# Redesigning an antibody against an XRE family regulator

The surface this antibody Fv covered was a patch of helices and adjoining loops, with a mix of charged, polar and hydrophobic side chains. It belonged to an XRE family transcriptional regulator from Bacillota.

Target: MISYKPFQKLLIDRDIKKQELLKLTGISSATMAKLNTNEYVSLEVIDKICSVLNCQPGDLLEHIPEQNDR

Starting design: VH: QVQLVESGGGLVKPGGSLRLSCAASGFTFKRYQMTWIRQAPGQGLEWVSYIFPFGGVSYYADSVKGRFTISRDNAKNSLFLQMNSLRVEDTAVYYCARVGFGTFGLVWGQGTTVTVSS VL: DIQMTQSPSSLSASVGDRVTITCRASQSVSKYLNWYQQKPGKAPKLLIYAASNLESGVPSRFSGSGSGTDFTLTISSLQPEDFATYYCQQHKSLKTFTFGQGTRLEIK

The two are predicted to dock like this:
């Protein structure tokens, strides 16, 4: 799965509220909800966030290896 | 190579208006945050405004809010600063600058001089 | 607002001297701090980004250090072309950029 915990930490480090980020990026509140719950988002969303936060995709997300379940 | 060329400076009376332009080349302009910074004679650097690449969201220093408007035309690789209700304290060299990717390091133009005087 | 205070405001030194300029933030800016050099009649030029990383093309006699609230720019052996005004700049908040008031470095 993909975790956006790095993204959440970067917002805190930059002192940026989520509502302000929505304004800056133009992403929807529904997309922000997906980021908060580690759901998949498009690379276009990642690109917009990177452009606003002036960072790389690897600063926003990390891969969490799946647990064995079959 | 990155080039930023400002124009539109001049002498204007208090209460007047000027429009500054910045022609950009050597980079993909539409992808970058852009900013204006000014420097009064013999003084330090003061940030004025910047504009984000998406939707034209912009921020202003309190000293210019309501009087200045930053805008961009991505098709023409151009940044603008509309300055209204000019005051003597707005007298400065105005620099256009590109906000560097990853670093927030500014790449500056040569500046254009605005003089507000009776 | 995050205030940036540079010390000293001006400094006289000779070619070959080691020079240290400090920058203090009123609250932590982490390592979101850049240093610029400005010569009279010219636009500022980026020297150091992220507190300690040398910009491409900048001589290795320049170095930066610090994080949080206290930052230092060091020139290990002054050259004639280094006499200029130096500015620190924080960019922690995306709403504003704040510059220090500048440090003017003069030839002794």
């Amino acid at each position: 799965m993909i975790s956006y915990k790095p993204f959440q930490k970067l917002l805190i480090d930059r002192d940026i509220k989520k509502q302000e980020l929505l304004k800056l990026t133009g992403i929807s509140s529904a997309t922000m909800a997906k980021l908060n719950t580690n759901e998949y988002v498009s690379l276009e969303v990642i690109d917009k966030i990177c452009s606003v936060l002036n960072c790389q995709p690897g600063d926003l997300l990390e891969h969490i290896p799946e647990q064995n379940d079959r | 190579q990155v080039q930023l060329v400002e124009s539109g400076g001049g002498l204007v009376k208090p209460g007047g208006s000027l429009r500054l332009s910045c022609a950009a080349s050597g980079f993909t302009f539409k992808r970058y945050q852009m900013t204006w910074i000014r420097q009064a004679p013999g003084q330090g650097l003061e940030w004025v405004s910047y504009i984000f690449p998406f939707g034209g969201v912009s921020y202003y220093a309190d000293s210019v809010k309501g009087r200045f408007t930053i805008s961009r035309d991505n098709a023409k690789n151009s940044l603008f600063l509309q300055m209204n209700s000019l005051r003597v304290e707005d007298t400065a060299v105005y620099y256009c600058a590109r906000v560097g990717f990853g670093t927030f390091g500014l790449v500056w133009g040569q500046g254009t001089t605005v003089t507000v005087s009776s | 607002d995050i205030q940036m205070t540079q010390s000293p405001s001006s400094l006289s030194a000779s070619v070959g001297d080691r020079v240290t300029i400090t920058c203090r933030a009123s609250q932590s800016v982490s390592k979101y701090l850049n240093w610029y050099q400005q010569k009279p009649g010219k636009a500022p030029k980026l020297l150091i980004y992220a507190a300690s990383n040398l910009e491409s093309g900048v001589p290795s006699r320049f170095s930066g250090s610090g994080s949080g609230t206290d930052f230092t720019l060091t020139i290990s052996s002054l050259q004639p072309e280094d006499f200029a005004t130096y500015y620190c700049q924080q960019h922690k908040s995306l709403k504003t950029f704040t510059f220090g008031q500048g440090t003017r470095l003069e030839i002794k």

The structures here, and the binding verdicts drawn from them, were computed rather than measured. Numbering runs sequentially along each chain. Binder residues carry a VH or VL label, and unlabelled residues belong to the target. Each mutant was built on the running best, initially the starting design.

## Mutant 1

Incorporating VH Phe52Met/Gly100Glu and VL Tyr32Arg was predicted to reduce affinity. VH Phe52 had rested against Leu24 and Val52, the VH Gly100 backbone had hydrogen-bonded to Asn54, and VL Tyr32 had engaged Asp13 and Arg14. The mutant could not be placed reliably, though an arginine beside Arg14 might have been repelled.

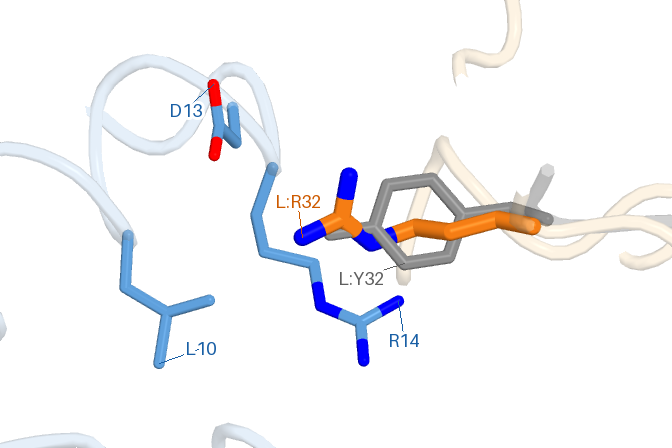
VL Tyr32Arg near Leu10, Asp13 and Arg14, with the old side chain gray, the new orange and target residues blue. The close-ups each come from a single predicted structure, whose polar contacts are dashed; some don't hold up in repeat predictions, and the text doesn't count them.

## Mutant 2

VH Phe52Met/Phe101Thr with VL Ser30Gly was classified as affinity-neutral in the prediction. The methionine kept Val52 but lost Leu24, while the other two mutations replaced residues that had only grazed the target. Hydrogen bonds to Glu20 and Asn54 disappeared, perhaps partly offset by one from VL Lys92 to Asp13.

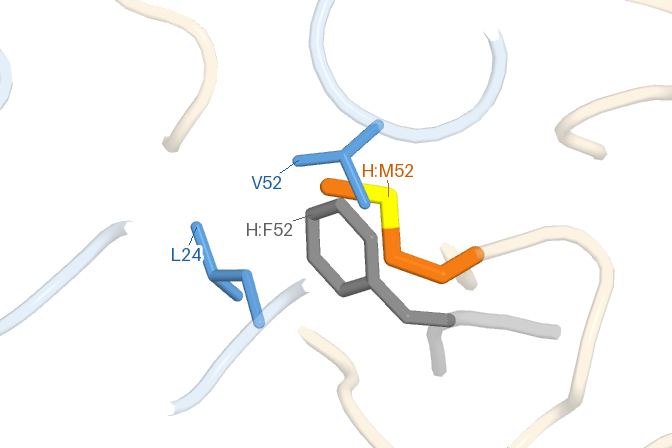
VH Phe52Met beside Leu24 and Val52.

## Mutant 3

With VH Gly102Gln and VL Ser30Thr/Tyr32Ala, predicted affinity sank below the running best. No dependable binding geometry emerged. Alanine lacked the ring and hydroxyl that VL Tyr32 had offered Asp13 and Arg14, and glutamine may have crowded the spot where VH Gly102 had bonded to Asn54.

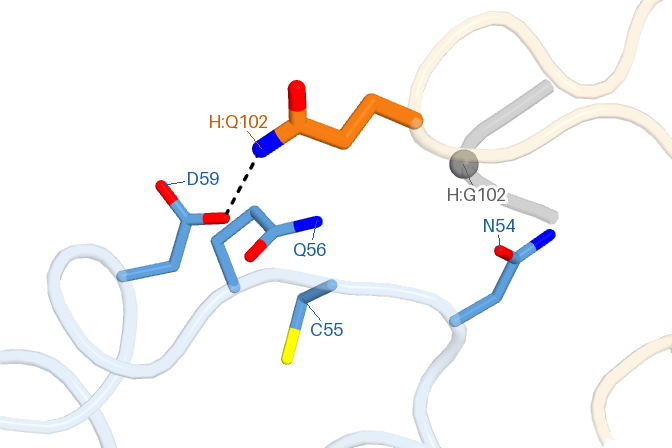
VH Gly102Gln near Asn54, Cys55 and Gln56.

## Mutant 4

Here's what VH Arg31Leu/Phe101Leu/Phe104Leu did: it lowered predicted affinity sharply. The complex was too uncertain to read. Leucine could not, however, replace the salt bridge from VH Arg31 to Asp47, and it was smaller than the VH Phe104 ring that had covered Arg14, Leu53 and Asn54.

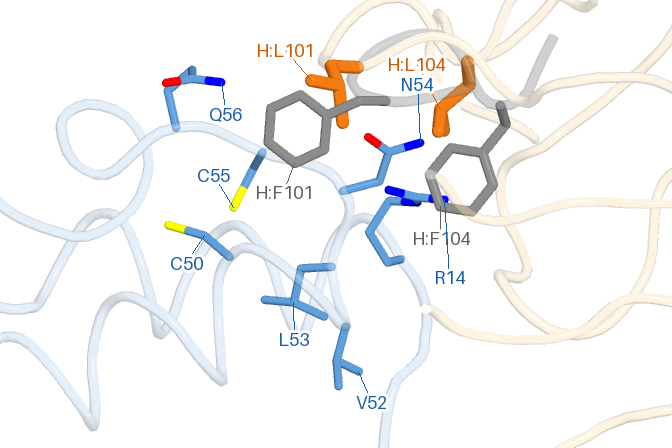
VH Phe101Leu/Phe104Leu near Arg14, Leu53 and Asn54.

## Mutant 5

The binder with VH Arg31Lys/Gly100Val/Phe101Tyr was expected to bind about as avidly as the running best. The lysine only brushed Asp47, losing the salt bridge. The valine preserved the backbone bond to Asn54, and the tyrosine settled against that same residue, possibly compensating.

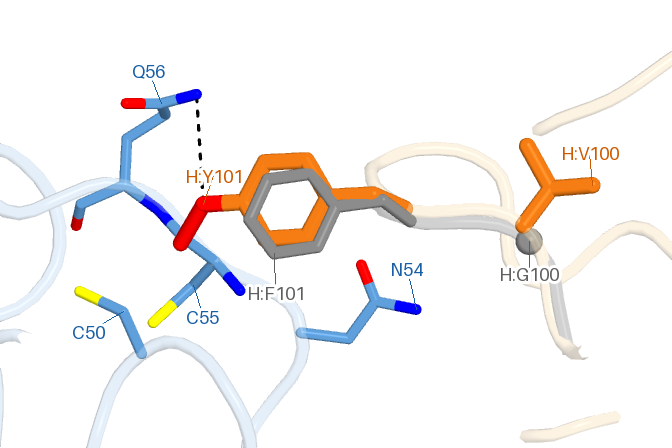
VH Gly100Val/Phe101Tyr near Asn54, Cys55 and Gln56.

## Mutant 6

Incorporating VH Arg31Lys/Phe54Tyr and VL His91Gln reduced predicted affinity. This time the lysine reached Asp47, while the tyrosine traded Val52 for Thr25. The glutamine lost both hydrogen bonds that VL His91 had made to Arg14, and VH Phe104 slipped off Arg14 too, suggesting that loosening there was costly.

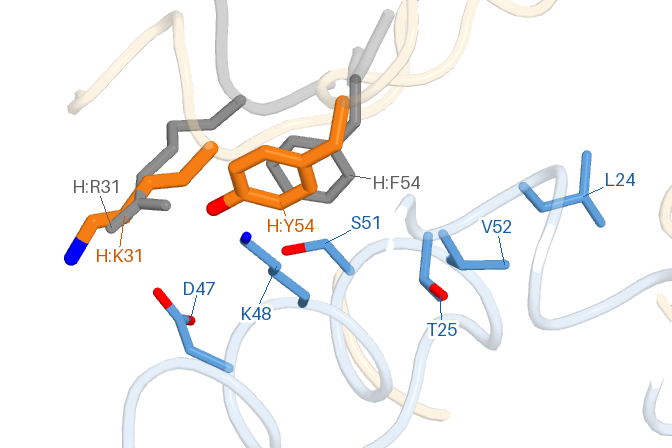
VH Arg31Lys/Phe54Tyr near Asp47, Lys48, Ser51 and Val52.

## Mutant 7

VH Arg31Tyr with VL Tyr32Leu/Leu94Phe was classed as strongly affinity-reducing in the model. The mutations removed the charge facing Asp47 and the hydroxyl facing Asp13, and enlarged the side chain against Ile16. Without a trustworthy structure, their effects could not be separated.

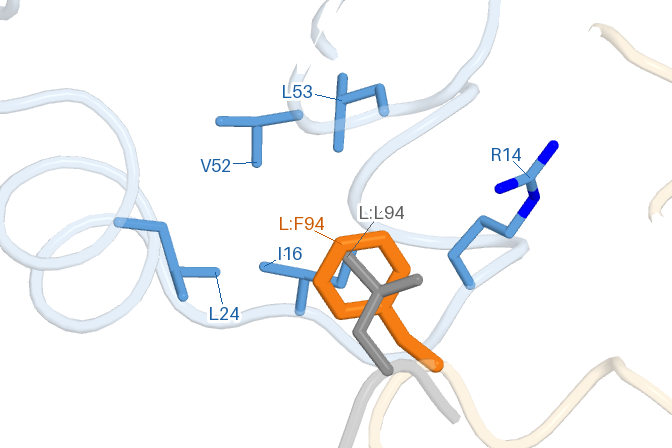
VL Leu94Phe near Arg14, Ile16 and Leu24.

## Mutant 8

The VH Gln33Asn/Gly55Met/Phe101Tyr variant's predicted affinity rose, making it the new running best. Methionine reached Leu24, Thr25 and Gly26, where glycine had made no lasting contact, and tyrosine leaned on Asn54. The shorter asparagine gave up hydrogen bonds to the Ser51 and Val52 backbone. Since VH Phe101Tyr had also appeared in a neutral mutant, the methionine's extra hydrophobic coverage was a plausible, though untested, explanation.

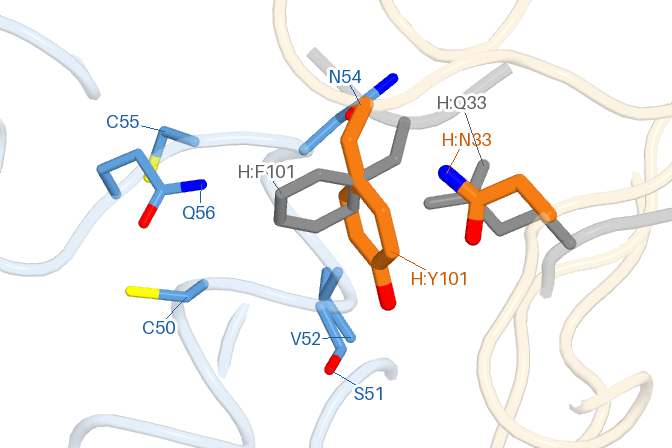
VH Gln33Asn/Phe101Tyr near Ser51, Val52 and Asn54.

## Mutant 9

Here's what VH Tyr32Phe/Val99Pro and VL Lys95Pro did: they raised predicted affinity and were carried forward. This came despite losing the salt bridge from VL Lys95 to Glu20. None of the new side chains made substantial contact, but VH Asn33 gained a bond to the Val52 backbone and VH Pro53 met Ser51. The prolines may have helped by stiffening their loops.

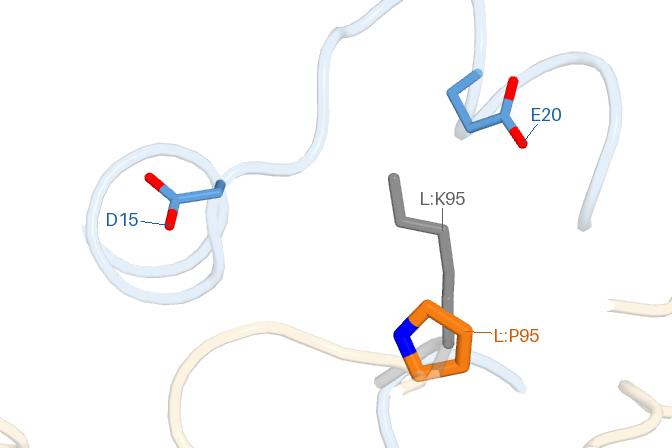
VL Lys95Pro near Asp15 and Glu20.

## Mutant 10

The binder with VH Phe54Tyr and VL Val29Ile/His91Asp was expected to bind less avidly than the running best. The tyrosine gained a hydrogen bond to Ser51 but left Val52, and VL position 29 stayed off the target. Despite its complementary charge, aspartate lost the histidine's bonds to Arg14, and VL Lys92 and Leu94 also let go of that residue.

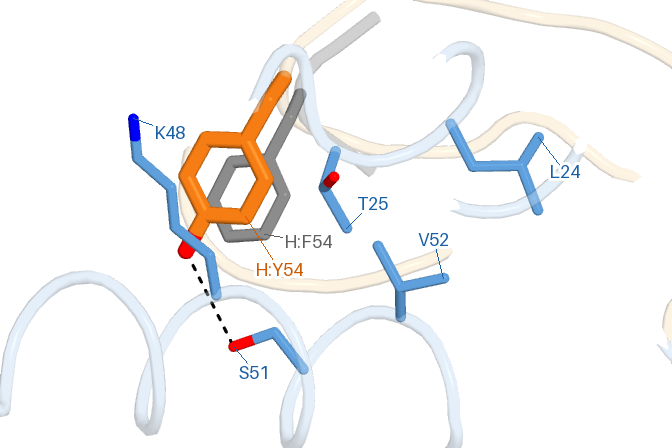
VH Phe54Tyr near Lys48, Ser51 and Val52.

## Mutant 11

Incorporating VH Arg31His/Phe52Tyr/Phe104Trp left predicted affinity essentially unaltered. Histidine exchanged the Asp47 salt bridge for a hydrogen bond to Ser51, tyrosine kept Leu24 and Val52, and tryptophan added Leu53. These may have balanced VL's lost contacts with Arg14 and Ile16.

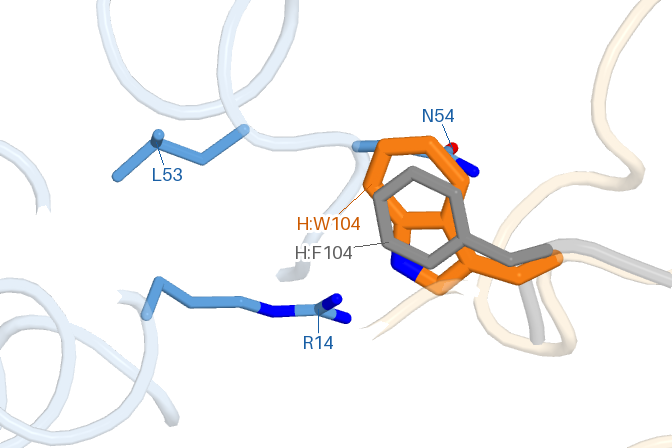
VH Phe104Trp beside Arg14, Leu53 and Asn54.

## Mutant 12

VH Gly102Leu with VL His91Glu/Leu94Trp fell into the predicted affinity-reducing class. Leucine touched Gln56 but lost glycine's backbone bond to Asn54, and glutamate kept only the backbone bond to Arg14. Tryptophan extended to Val52 and Leu53, yet VH Pro53 came away from Ser51 and Val52, so the extra bulk may have unseated the binder.

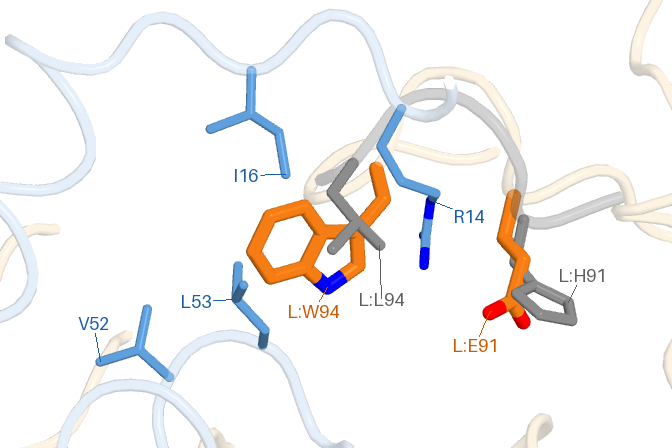
VL His91Glu/Leu94Trp near Arg14, Ile16, Val52 and Leu53.

## Mutant 13

With VH Pro53Tyr/Pro99His and VL Tyr32Asp, computed affinity sank far below the running best. The binding arrangement was unresolved. Tyrosine may have been too large for the proline's place against Ser51 and Val52, while aspartate replaced a packing ring with a like charge near Asp13.

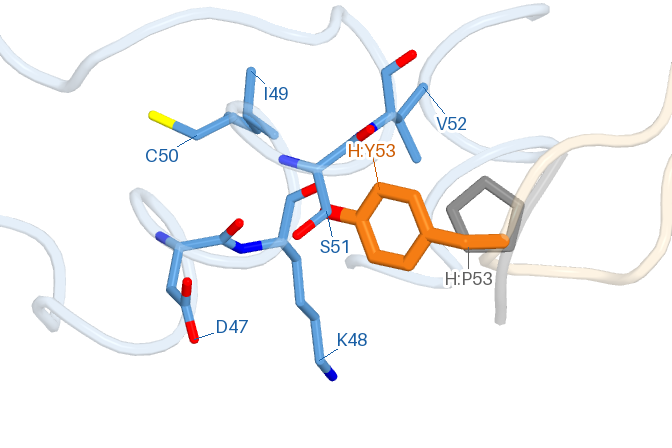
VH Pro53Tyr, overlaid on the earlier design's pose, near Lys48, Ser51 and Val52.

## Mutant 14

Here's what VH Arg31Lys/Phe54Tyr/Phe104Ala and VL Thr96Pro did: they raised predicted affinity, giving a new running best. The lysine held Asp47 and added a backbone bond to Ser51. The tyrosine bonded to Ser51 while, this time, keeping Val52. Alanine released Arg14 but still touched Asn54, which gained a bond from VH Tyr50; the proline made no steady contact.

Both earlier mutants with VH Phe54Tyr had also replaced VL His91, which may explain their different outcome.

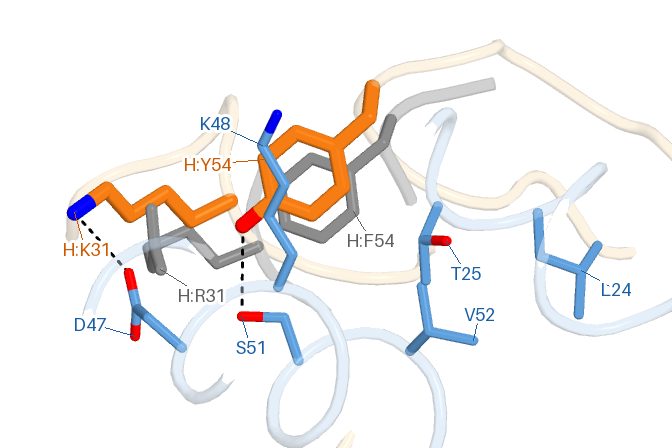
VH Arg31Lys/Phe54Tyr near Asp47, Lys48, Ser51 and Val52.

## Mutant 15

The binder with VH Lys31Arg/Pro99Leu/Ala104Pro and VL Tyr32Trp was expected to bind far less avidly. Arginine and leucine retained their predecessors' contacts, proline drew back from Asn54, and tryptophan still bonded to Asp13 while shifting its packing toward Leu10. Elsewhere, single bonds to Asn54 and Arg14 went and others appeared. The contacts did not explain so large a drop.

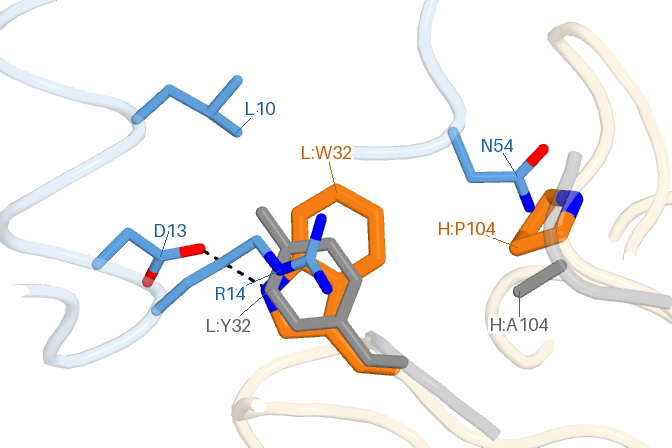
VL Tyr32Trp and VH Ala104Pro near Leu10, Asp13, Arg14 and Asn54.

## Mutant 16

Incorporating VH Tyr54Leu/Gly102Leu and VL Ser93Glu cut predicted affinity steeply. No convincing complex was obtained. The mutations removed the ring lying across Lys48, Ser51 and Val52, added bulk near Asn54, and put an acid where serine had bonded to Arg14 and Asp15.

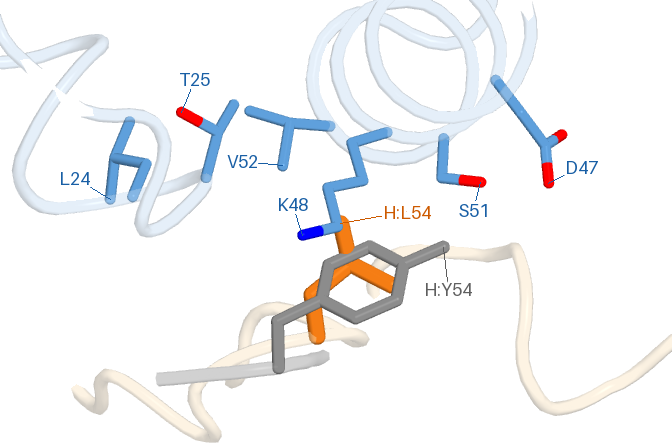
VH Tyr54Leu near Lys48, Ser51 and Val52.

## Mutant 17

VH Phe52Tyr/Tyr59Ile with VL Ser30Tyr/Tyr32Ile was classified as strongly affinity-reducing in the prediction. VH Tyr52 packed as before, VH Ile59 lost only a glancing contact, and VL Tyr30 engaged Asp13. VL Ile32, however, lost Asp13, and VL His91 lost its backbone bond to Arg14, again pointing to that corner as sensitive.

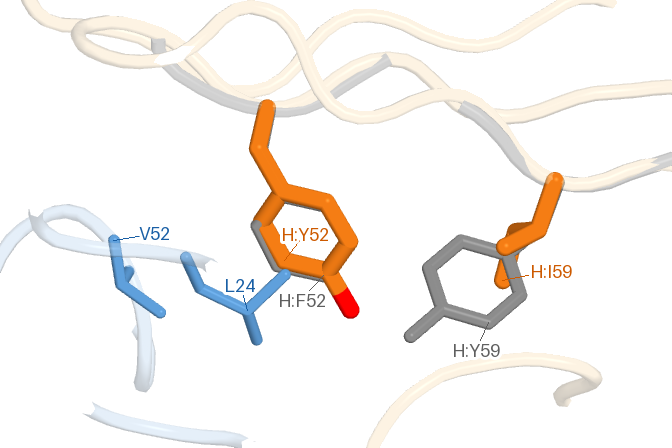
VH Phe52Tyr/Tyr59Ile near Leu24 and Val52.

## Mutant 18

The predicted affinity of the VH Tyr101Asn/Gly102Arg and VL Tyr32Phe variant dropped below the running best. Asparagine gained a backbone bond to Cys55 and arginine lay against Gln56. Phenylalanine kept Arg14 but, lacking a hydroxyl, lost Asp13. VH Pro53 and Tyr54 also left Val52, which may have contributed.

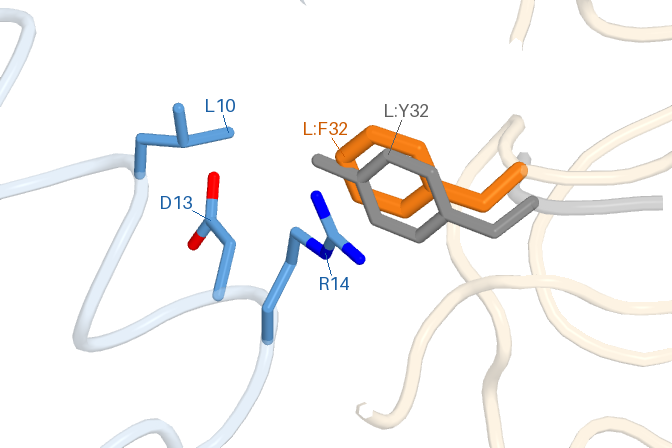
VL Tyr32Phe near Leu10, Asp13 and Arg14.

## What this target wants

The overall best was mutant 14, predicted to bind far better than the start. It carried VH Arg31Lys/Tyr32Phe/Gln33Asn/Phe54Tyr/Gly55Met/Val99Pro/Phe101Tyr/Phe104Ala and VL Lys95Pro/Thr96Pro.

Final design: VH: QVQLVESGGGLVKPGGSLRLSCAASGFTFKKFNMTWIRQAPGQGLEWVSYIFPYMGVSYYADSVKGRFTISRDNAKNSLFLQMNSLRVEDTAVYYCARPGYGTAGLVWGQGTTVTVSS VL: DIQMTQSPSSLSASVGDRVTITCRASQSVSKYLNWYQQKPGKAPKLLIYAASNLESGVPSRFSGSGSGTDFTLTISSLQPEDFATYYCQQHKSLPPFTFGQGTRLEIK

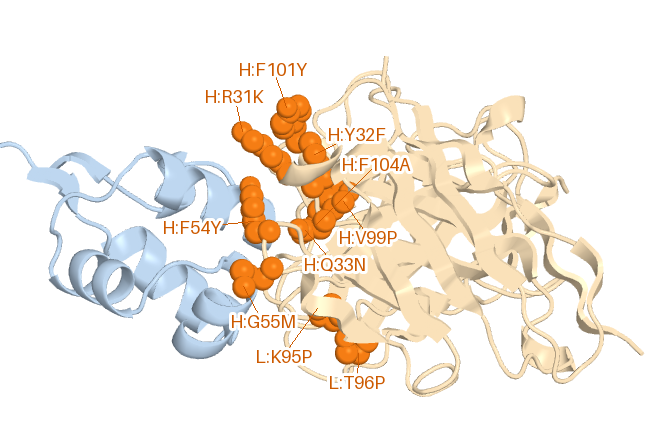
The final complex, with the target pale blue, the binder pale orange and side chains that differ from the start as orange spheres.

Mutations always came in groups, so these lessons are inferences. On VL, the predictions favored Tyr32, whose ring and hydroxyl served Arg14 and Asp13, and His91, leading a run of backbone bonds to Arg14 from VL positions 91 to 93. Every mutant replacing either residue fared worse.

On VH, they favored hydrophobic cover for Leu24 and Val52 from Phe52, Pro53, Met55 and Val57, with an aromatic ring at VH 54. A positive side chain at VH 31 suited Asp47, though histidine was tolerated, and VH Asn33 supplied hydrogen bonds to the Ser51 and Val52 backbone. Near Asn54, the best design used compact VH Pro99 and Ala104 and kept VH Gly102.

The predictions argued against enlarging that glycine, placing leucine or tyrosine at VH 31, or putting acids at VL 91, even opposite an arginine. The salt bridge to Glu20 appeared dispensable.